# Designing a minibinder against a DUF4279 protein

The target is a DUF4279 domain-containing protein from Oxalobacteraceae, and the sequence shown may be just one domain of it.

Target sequence: MNIATLKVYGDEAAVADVRDGLPSEPESDWKKGDTSPTGRTRLDHGFYATLGTDPDPDALMRKVRAYLHECQARGISFDVAPIQAELRVAFSPAAPNQGASTLDFTLADLSLLLEMGIALSISS

The site includes a target strand running from Leu103 to Thr106, a helix carrying Leu107, Leu110 and Leu114, and another strand from Leu120 to Ser123, with Glu86 nearby. The binder is a 78-residue miniprotein that meets this surface mainly through a short strand, its flanking loops and its second helix.

Starting binder sequence: SRKERLAKEILKIYADLLKQAGLNVSLSLPPGGVEYLVKYADKIRKMFAKLLRENGVSEKTVKKADKEFNKLIKKIKS

Modelled complex:
């Protein structure tokens, strides 16, 4: 199963403005001073939003692109100090005998992330 | 074109390194992609370097890729 998640964190007002404009409800959120799952004290406000889950990496990327395009259509930008945003994509290797799965990115995808102020992380 | 060939060479360097690190990622050059690459060159290089480091690529290899990226960008601009 593959998952794409957006992490947004920073000052309370800026985080709230972004959160309220997003196409989906945040999966979880925190406030400055909250205790994180690892026991650390949160230094800022933030939230996670799931952009999609799919066993097919091509279908996952279509969901990611659709989500980001919707944010763009709503006039949302994450290149607003003092917030930071990171798109996290976790994907699994293809099952044996199903052929290799590839996570496809174009330079247009990367430029969209940069224009919106979103960092990228990919793991398997 | 020559510029597109050089841009694809950059993308292949990083796709190969990511694959060696266990990430099966494809990087493609869309229409107008050379212009995106040049416009955001430093930011794209840093984004690629971050991806490599997060996936266990040695700092020596990351720095070598940075130098090759910059060399190829200069050839595109020349």
């Amino acid at each position: 199963m593959n998952i794409a998640t957006l992490k947004v964190y920073g000052d309370e007002a800026a985080v709230a403005d972004v959160r309220d404009g997003l196409p989906s409800e945040p999966e979880s959120d925190w406030k400055k001073g909250d205790t994180s799952p690892t026991g650390r004290t949160r230094l800022d406000h933030g939230f996670y939003a799931t952009l999609g889950t799919d066993p097919d990496p091509d279908a996952l990327m279509r969901k990611v692109r659709a989500y980001l395009h919707e944010c763009q259509a709503r006039g949302i930008s994450f290149d607003v100090a003092p917030i930071q945003a990171e798109l996290r994509v976790a994907f699994s290797p293809a099952a044996p005998n199903q052929g290799a799965s590839t996570l496809d990115f174009t330079l247009a995808d990367l430029s969209l992330l940069l224009e919106m102020g979103i960092a990228l992380s990919i793991s398997s | 074109s020559r510029k597109e060939r050089l841009a694809k060479e950059i993308l292949k360097i990083y796709a190969d390194l990511l694959k060696q690190a266990g990430l099966n990622v494809s990087l493609s050059l869309p229409p107008g992609g050379v212009e995106y690459l040049v416009k955001y060159a430093d930011k794209i290089r840093k984004m690629f370097a971050k991806l490599l480091r997060e996936n266990g690529v040695s700092e020596k290899t990351v720095k070598k890729a940075d130098k090759e990226f910059n060399k190829l960008i200069k050839k595109i601009k020349s």

All structures and changes in binding described here come from computer prediction, and none were measured in the laboratory. Each mutant is made from the current lead and compared with it, beginning with the starting design.

1. What does K50V do in the binder's second helix? The modelled interface deteriorates sharply. Binder Lys50 forms a salt bridge with target Glu86 and a hydrogen bond to the backbone of target Leu120, while valine keeps no stable contact. A short hydrocarbon can replace neither the reach nor the charge of lysine, which probably explains the loss.

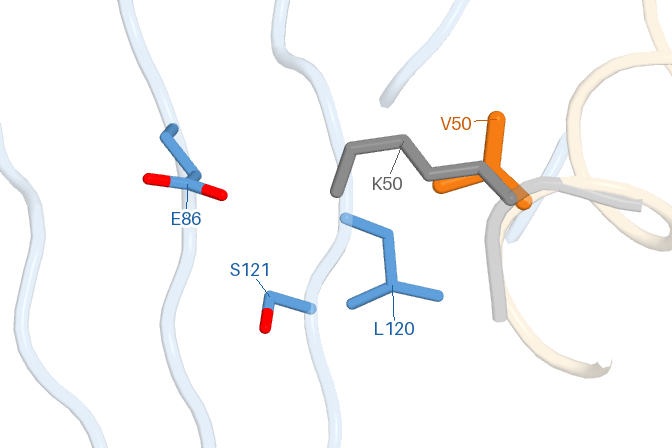
The K50V substitution, with the old side chain in gray, the new one in orange and target Glu86, Leu120 and Ser121 in blue. Only one of the repeated predictions is pictured each time, with dashes for its possible hydrogen bonds; the text counts only contacts that most of the models share.

2. How does G33V, earlier in the same helix, fare? The modelled interface deteriorates. Binder Gly33 only grazes target Leu107, whereas valine rests against it, as binder Leu37 now does too. However, binder Leu11 and Pro30 lose that leucine, and binder Tyr36 leaves target Ala108. The added bulk seems to displace existing packing.

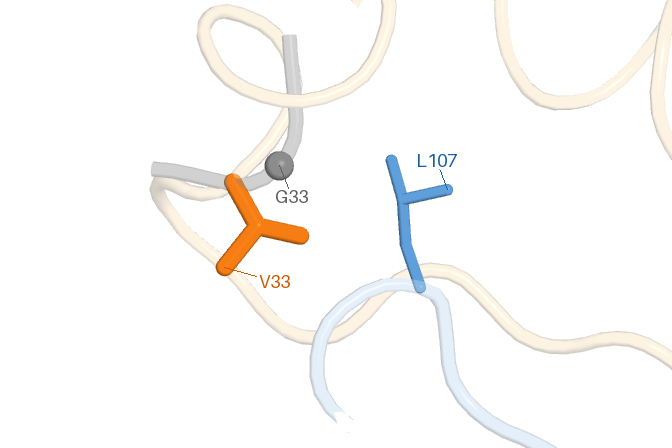
The G33V substitution beside target Leu107.

3. What follows from N55K, far along the second helix? The modelled interface deteriorates greatly. Binder Asn55 hydrogen-bonds to the backbone of target Ile122, but the mutant cannot be placed reliably on the target, so its contacts are unknown. A neutral amide, which can both donate and accept hydrogen bonds, may suit this backbone better than a charged amine.

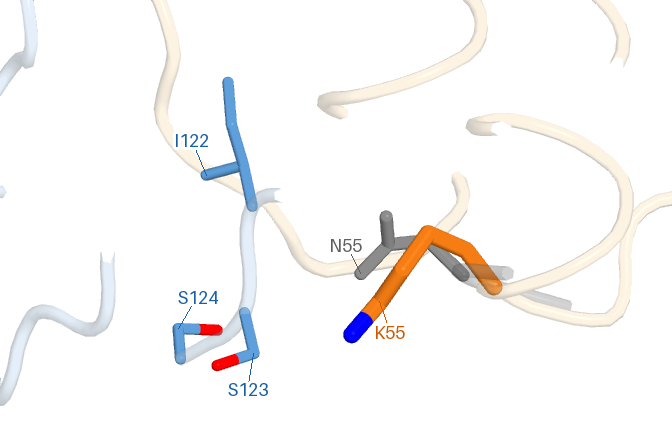
The N55K substitution with target Ile122, Ser123 and Ser124.

4. What happens with L23A, in the loop before the binder's strand? A large deterioration of the modelled interface follows. Binder Leu23 lies against target Ile122, Ser123 and Ser124, while alanine touches target Phe91 instead. Binder Val25 picks up target Ile122, but contacts with target Thr106, Ala108 and Ser111 are lost elsewhere. Leucine's bulk likely helps seat the whole binder.

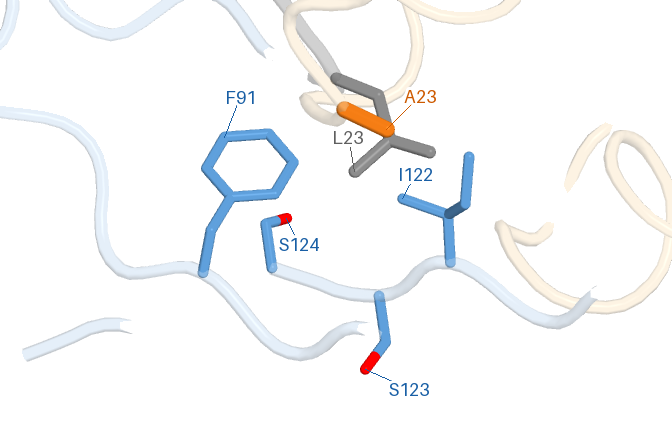
The L23A substitution with target Phe91, Ile122, Ser123 and Ser124.

5. How does the binder's strand respond to S26W? The modelled interface deteriorates with this substitution. Like serine, tryptophan makes backbone hydrogen bonds with target Leu103 and Phe105 and sits against target Asp104. Binder Ser28 even gains hydrogen bonding, so the contacts do not explain the result.

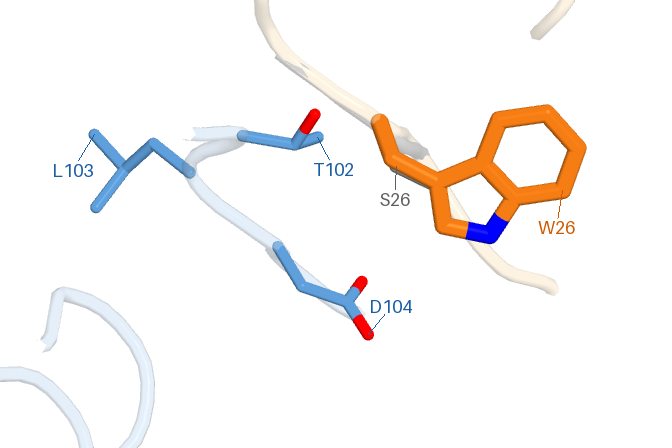
The S26W substitution with target Thr102, Leu103 and Asp104.

6. What is the effect of L37Y in the second helix? The modelled interface deteriorates severely. Binder Leu37 makes only glancing contact with target Leu107, yet tyrosine leaves the binder without a dependable predicted placement. The larger, more polar ring may not fit the space that leucine occupies.

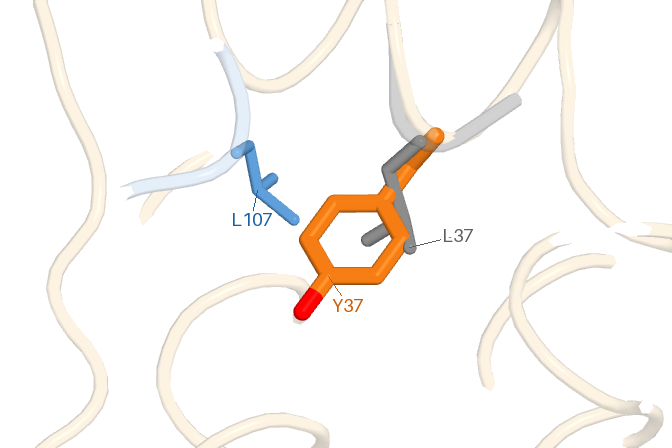
The L37Y substitution beside target Leu107.

7. And what about L37E at the same position? Again the modelled interface deteriorates steeply, and no trustworthy arrangement of the complex emerges. Glutamate would put a charge near the hydrophobic target Leu107. Together with the tyrosine mutant, this suggests that binder position 37 needs a moderately sized nonpolar side chain, perhaps partly for the binder's own fold.

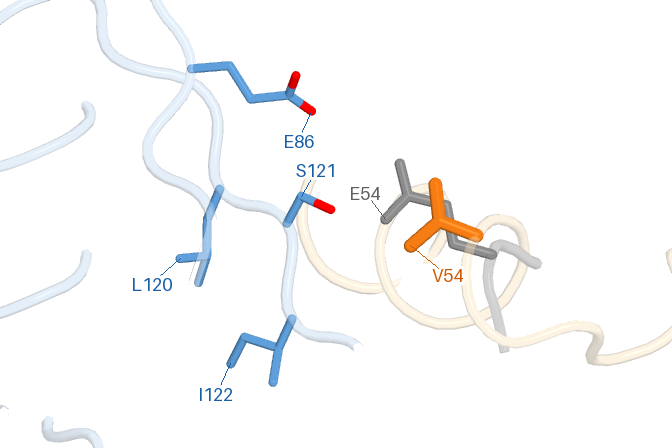
The L37E substitution beside target Leu107.

8. Where does E54V, also in the second helix, take the design? The modelled interface deteriorates by a wide margin. Binder Glu54 sits near the similarly charged target Glu86, which looks unfavorable, but it also hydrogen-bonds to target Ser121. With valine, the binder's position becomes uncertain. The hydrogen bond, or glutamate's greater tendency to form helices, may outweigh the repulsion.

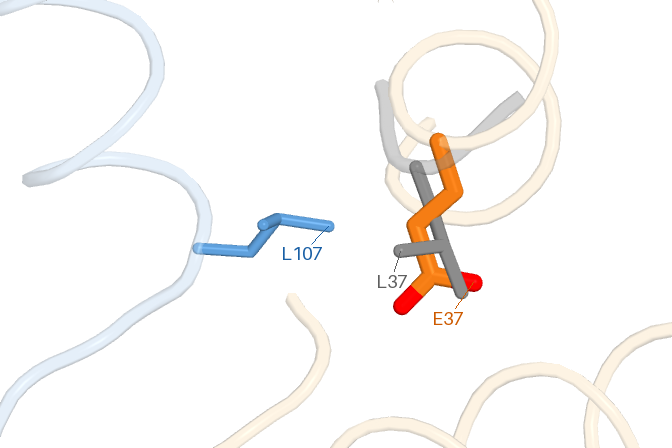
The E54V substitution with target Glu86, Leu120, Ser121 and Ile122.

9. What does G22Y do in the loop leading to the binder's strand? The modelled interface deteriorates heavily. Binder Gly22 only brushes target Ser124, and the mutant has no convincing docked arrangement to inspect. Glycine allows backbone angles that other residues resist, so tyrosine may distort the loop.

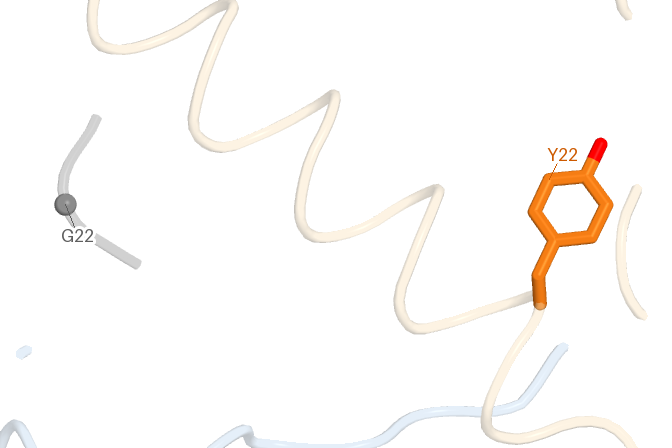
The G22Y mutant laid onto the pose of the design it is made from.

10. How does F48L, within the second helix, turn out? The modelled interface improves, and this mutant replaces the starting design as the current lead. Binder Phe48 presses on target Leu110, which leucine hardly reaches. Elsewhere, binder Val25 gains contact with target Ile122, binder Leu37 settles against target Leu107, and binder Ser26 hydrogen-bonds to target Asp104. The smaller side chain may let the surrounding surface fit more closely.

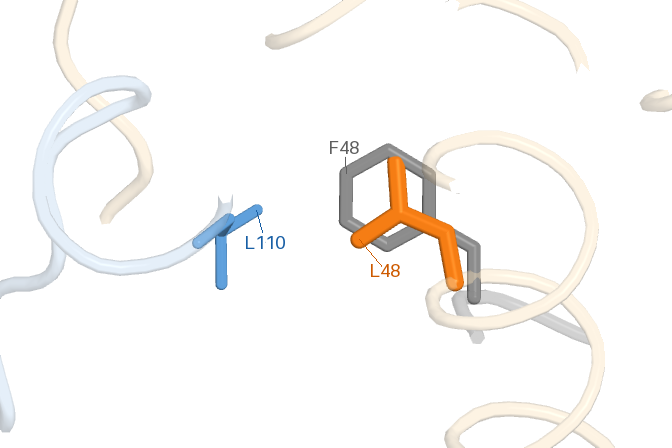
The F48L substitution beside target Leu110.

11. With F48L in place, what does Y36I do earlier in that helix? It improves the modelled interface, so the current lead becomes F48L+Y36I. Binder Tyr36 touches target Ala108 and Ser111, whereas isoleucine touches target Leu107 and Ala108. An aliphatic side chain plausibly makes a better match for this nonpolar part of the target helix.

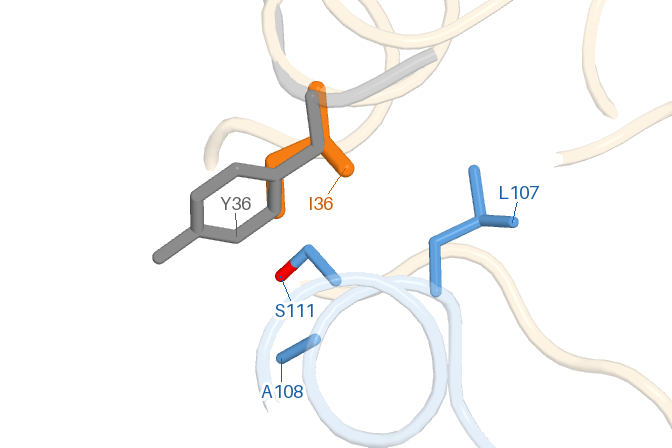
The Y36I substitution with target Leu107, Ala108 and Ser111.

12. What comes of L11M in the binder's first helix? The modelled interface is essentially unchanged, and the current lead keeps Leu11. Methionine contacts target Leu107 just as leucine does, so these similarly sized hydrophobic residues appear to do the same job.

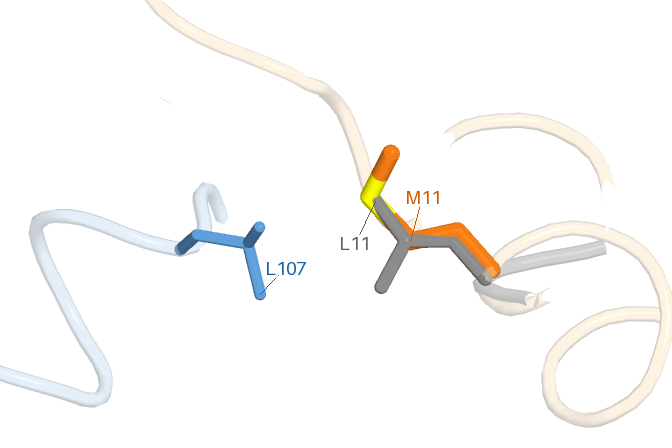
The L11M substitution beside target Leu107.

13. How does P30I play out in the loop after the binder's strand? The modelled interface holds about steady, and the substitution is not kept. Binder Pro30 meets target Thr106 and Leu107, while isoleucine meets Thr106 and Ala108. Binder Ser28 gains target Thr106, but binder Ile36 loses target Ala108 and binder Ile44 loses target Leu107. The gains and losses may cancel.

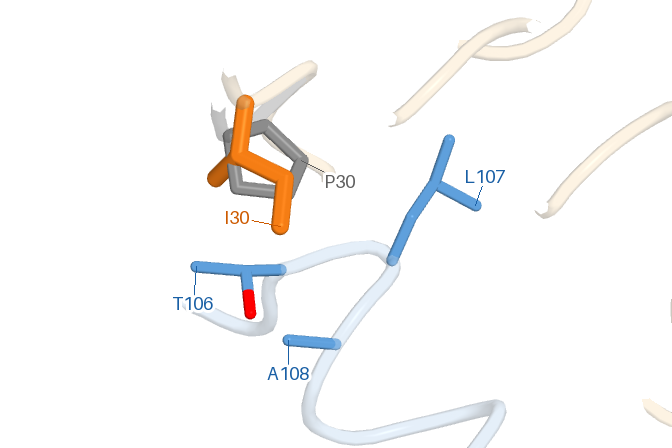
The P30I substitution with target Thr106, Leu107 and Ala108.

14. What does N55Q do in the second helix? There is little change in the modelled interface, so binder Asn55 stays. Glutamine preserves the hydrogen bond to the backbone of target Ile122. Set beside the lysine mutant, which comes from the starting design, this suggests that the neutral amide matters more than its exact reach.

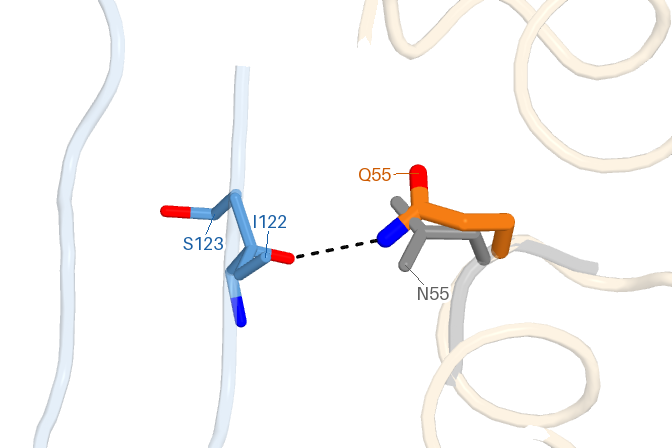
The N55Q substitution with target Ile122 and Ser123.

15. What is the result of I44F, midway along that helix? The modelled interface stays about level, and the current lead retains Ile44. Isoleucine contacts target Leu107, while phenylalanine spreads across target Leu107, Leu110, Ser111 and Leu114. Meanwhile, binder Ile36 loses target Leu107 and Ala108, so the ring's broader coverage may come at another residue's expense.

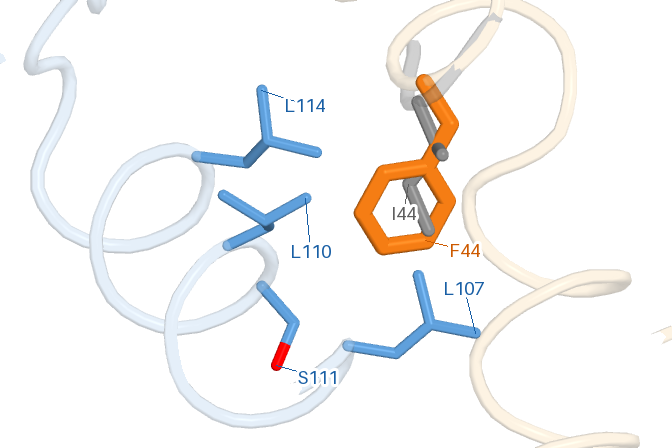
The I44F substitution with target Leu107, Leu110, Ser111 and Leu114.

16. How does N24Q, just before the binder's strand, compare? It leaves the modelled interface much as it is and is not carried forward. Binder Asn24 hydrogen-bonds to target Thr102 and the backbone of target Ser101. Glutamine gives these up and leans on target Phe91, while keeping the backbone pairing with target Leu103. That pairing may matter more than the side chain.

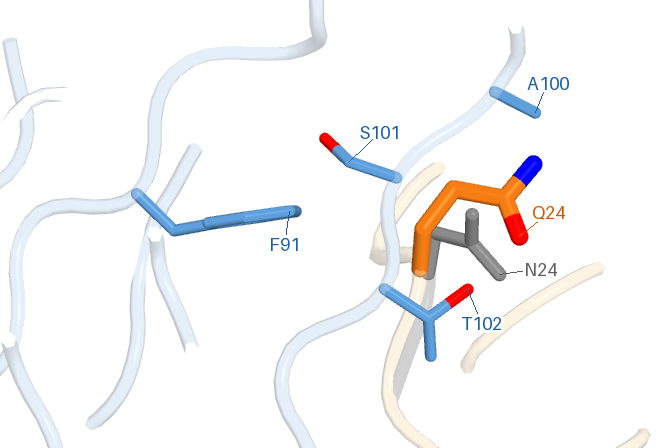
The N24Q substitution with target Phe91, Ala100, Ser101 and Thr102.

17. What happens with I36L in the second helix? The modelled interface is comparable, so binder Ile36 remains. Leucine keeps the contacts with target Leu107 and Ala108 and adds target Ser111. Either aliphatic residue reaches Leu107, unlike the original tyrosine, and the position of the branch seems unimportant.

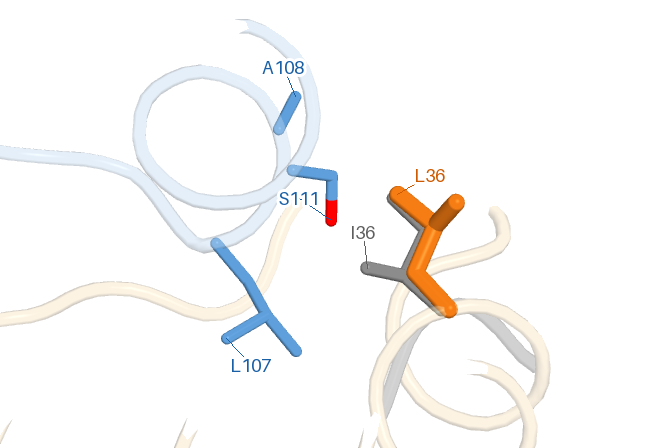
The I36L substitution with target Leu107, Ala108 and Ser111.

18. How does the loop before the binder's strand take N24S? The modelled interface shows no clear change, and binder Asn24 is retained. Serine loses asparagine's packing against target Thr102 but keeps the hydrogen bonds to target Ser101, Thr102 and Leu103. As with glutamine, the preserved backbone pairing may explain the tolerance.

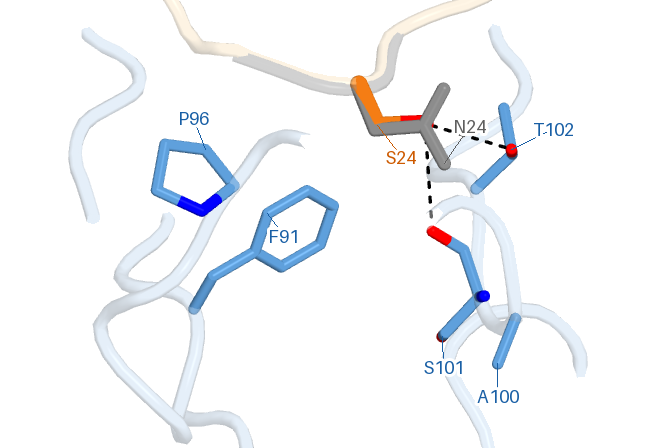
The N24S substitution with target Phe91, Pro96, Ala100, Ser101 and Thr102.

19. What does P30W do in the loop after the binder's strand? The modelled interface remains about the same, and binder Pro30 stays. Tryptophan only skims target Thr106 and lacks proline's contact with target Leu107. Binder Ser28 and Pro31 now touch target Thr106, and Ser28 hydrogen-bonds to target Asp104, while binder Ile36 and Ile44 lose target Ala108 and Leu107, respectively. As with P30I, neighboring residues appear to compensate.

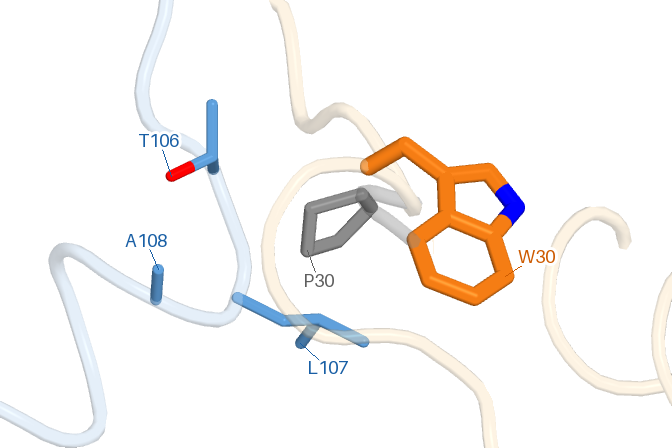
The P30W substitution with target Thr106, Leu107 and Ala108.

The best design of the series is F48L+Y36I. Its modelled interface is greatly improved over the starting design's and is predicted with confidence.

Final binder sequence: SRKERLAKEILKIYADLLKQAGLNVSLSLPPGGVEILVKYADKIRKMLAKLLRENGVSEKTVKKADKEFNKLIKKIKS

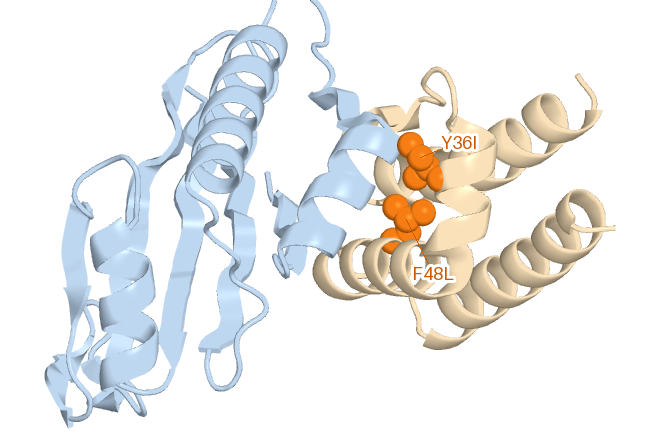
The whole final complex, with the target in pale blue, the binder in pale orange and the substituted binder side chains Ile36 and Leu48 as orange spheres.

The predictions favor a binder that pairs its backbone at positions 24, 26 and 28 with target Leu103, Phe105 and Leu107, and surrounds the target's leucines with nonpolar side chains. Binder Leu11, Leu29, Leu37 and Ile44 gather around target Leu107, joined by isoleucine or leucine at position 36. Binder Tyr40, Lys43 and Met47 cover target Leu114, although no substitution tests them. At binder position 48, leucine is favored over phenylalanine.

Along the target strand from Leu120 to Ser123, binder Leu23, Val25 and Leu51 supply hydrophobic packing. Beside them, the predictions favor polar binder residues: lysine at 50 for target Glu86 and the Leu120 backbone, glutamate at 54 for target Ser121, and asparagine or glutamine at 55 for the backbone of target Ile122.

Binder positions 11, 24, 30 and 44 accept the alternatives tried without a clear predicted gain. The predictions argue against shrinking binder Leu23, putting bulky residues in place of Gly22, Ser26 or Gly33, and introducing tyrosine or glutamate at 37, valine at 50 or 54, or lysine at 55.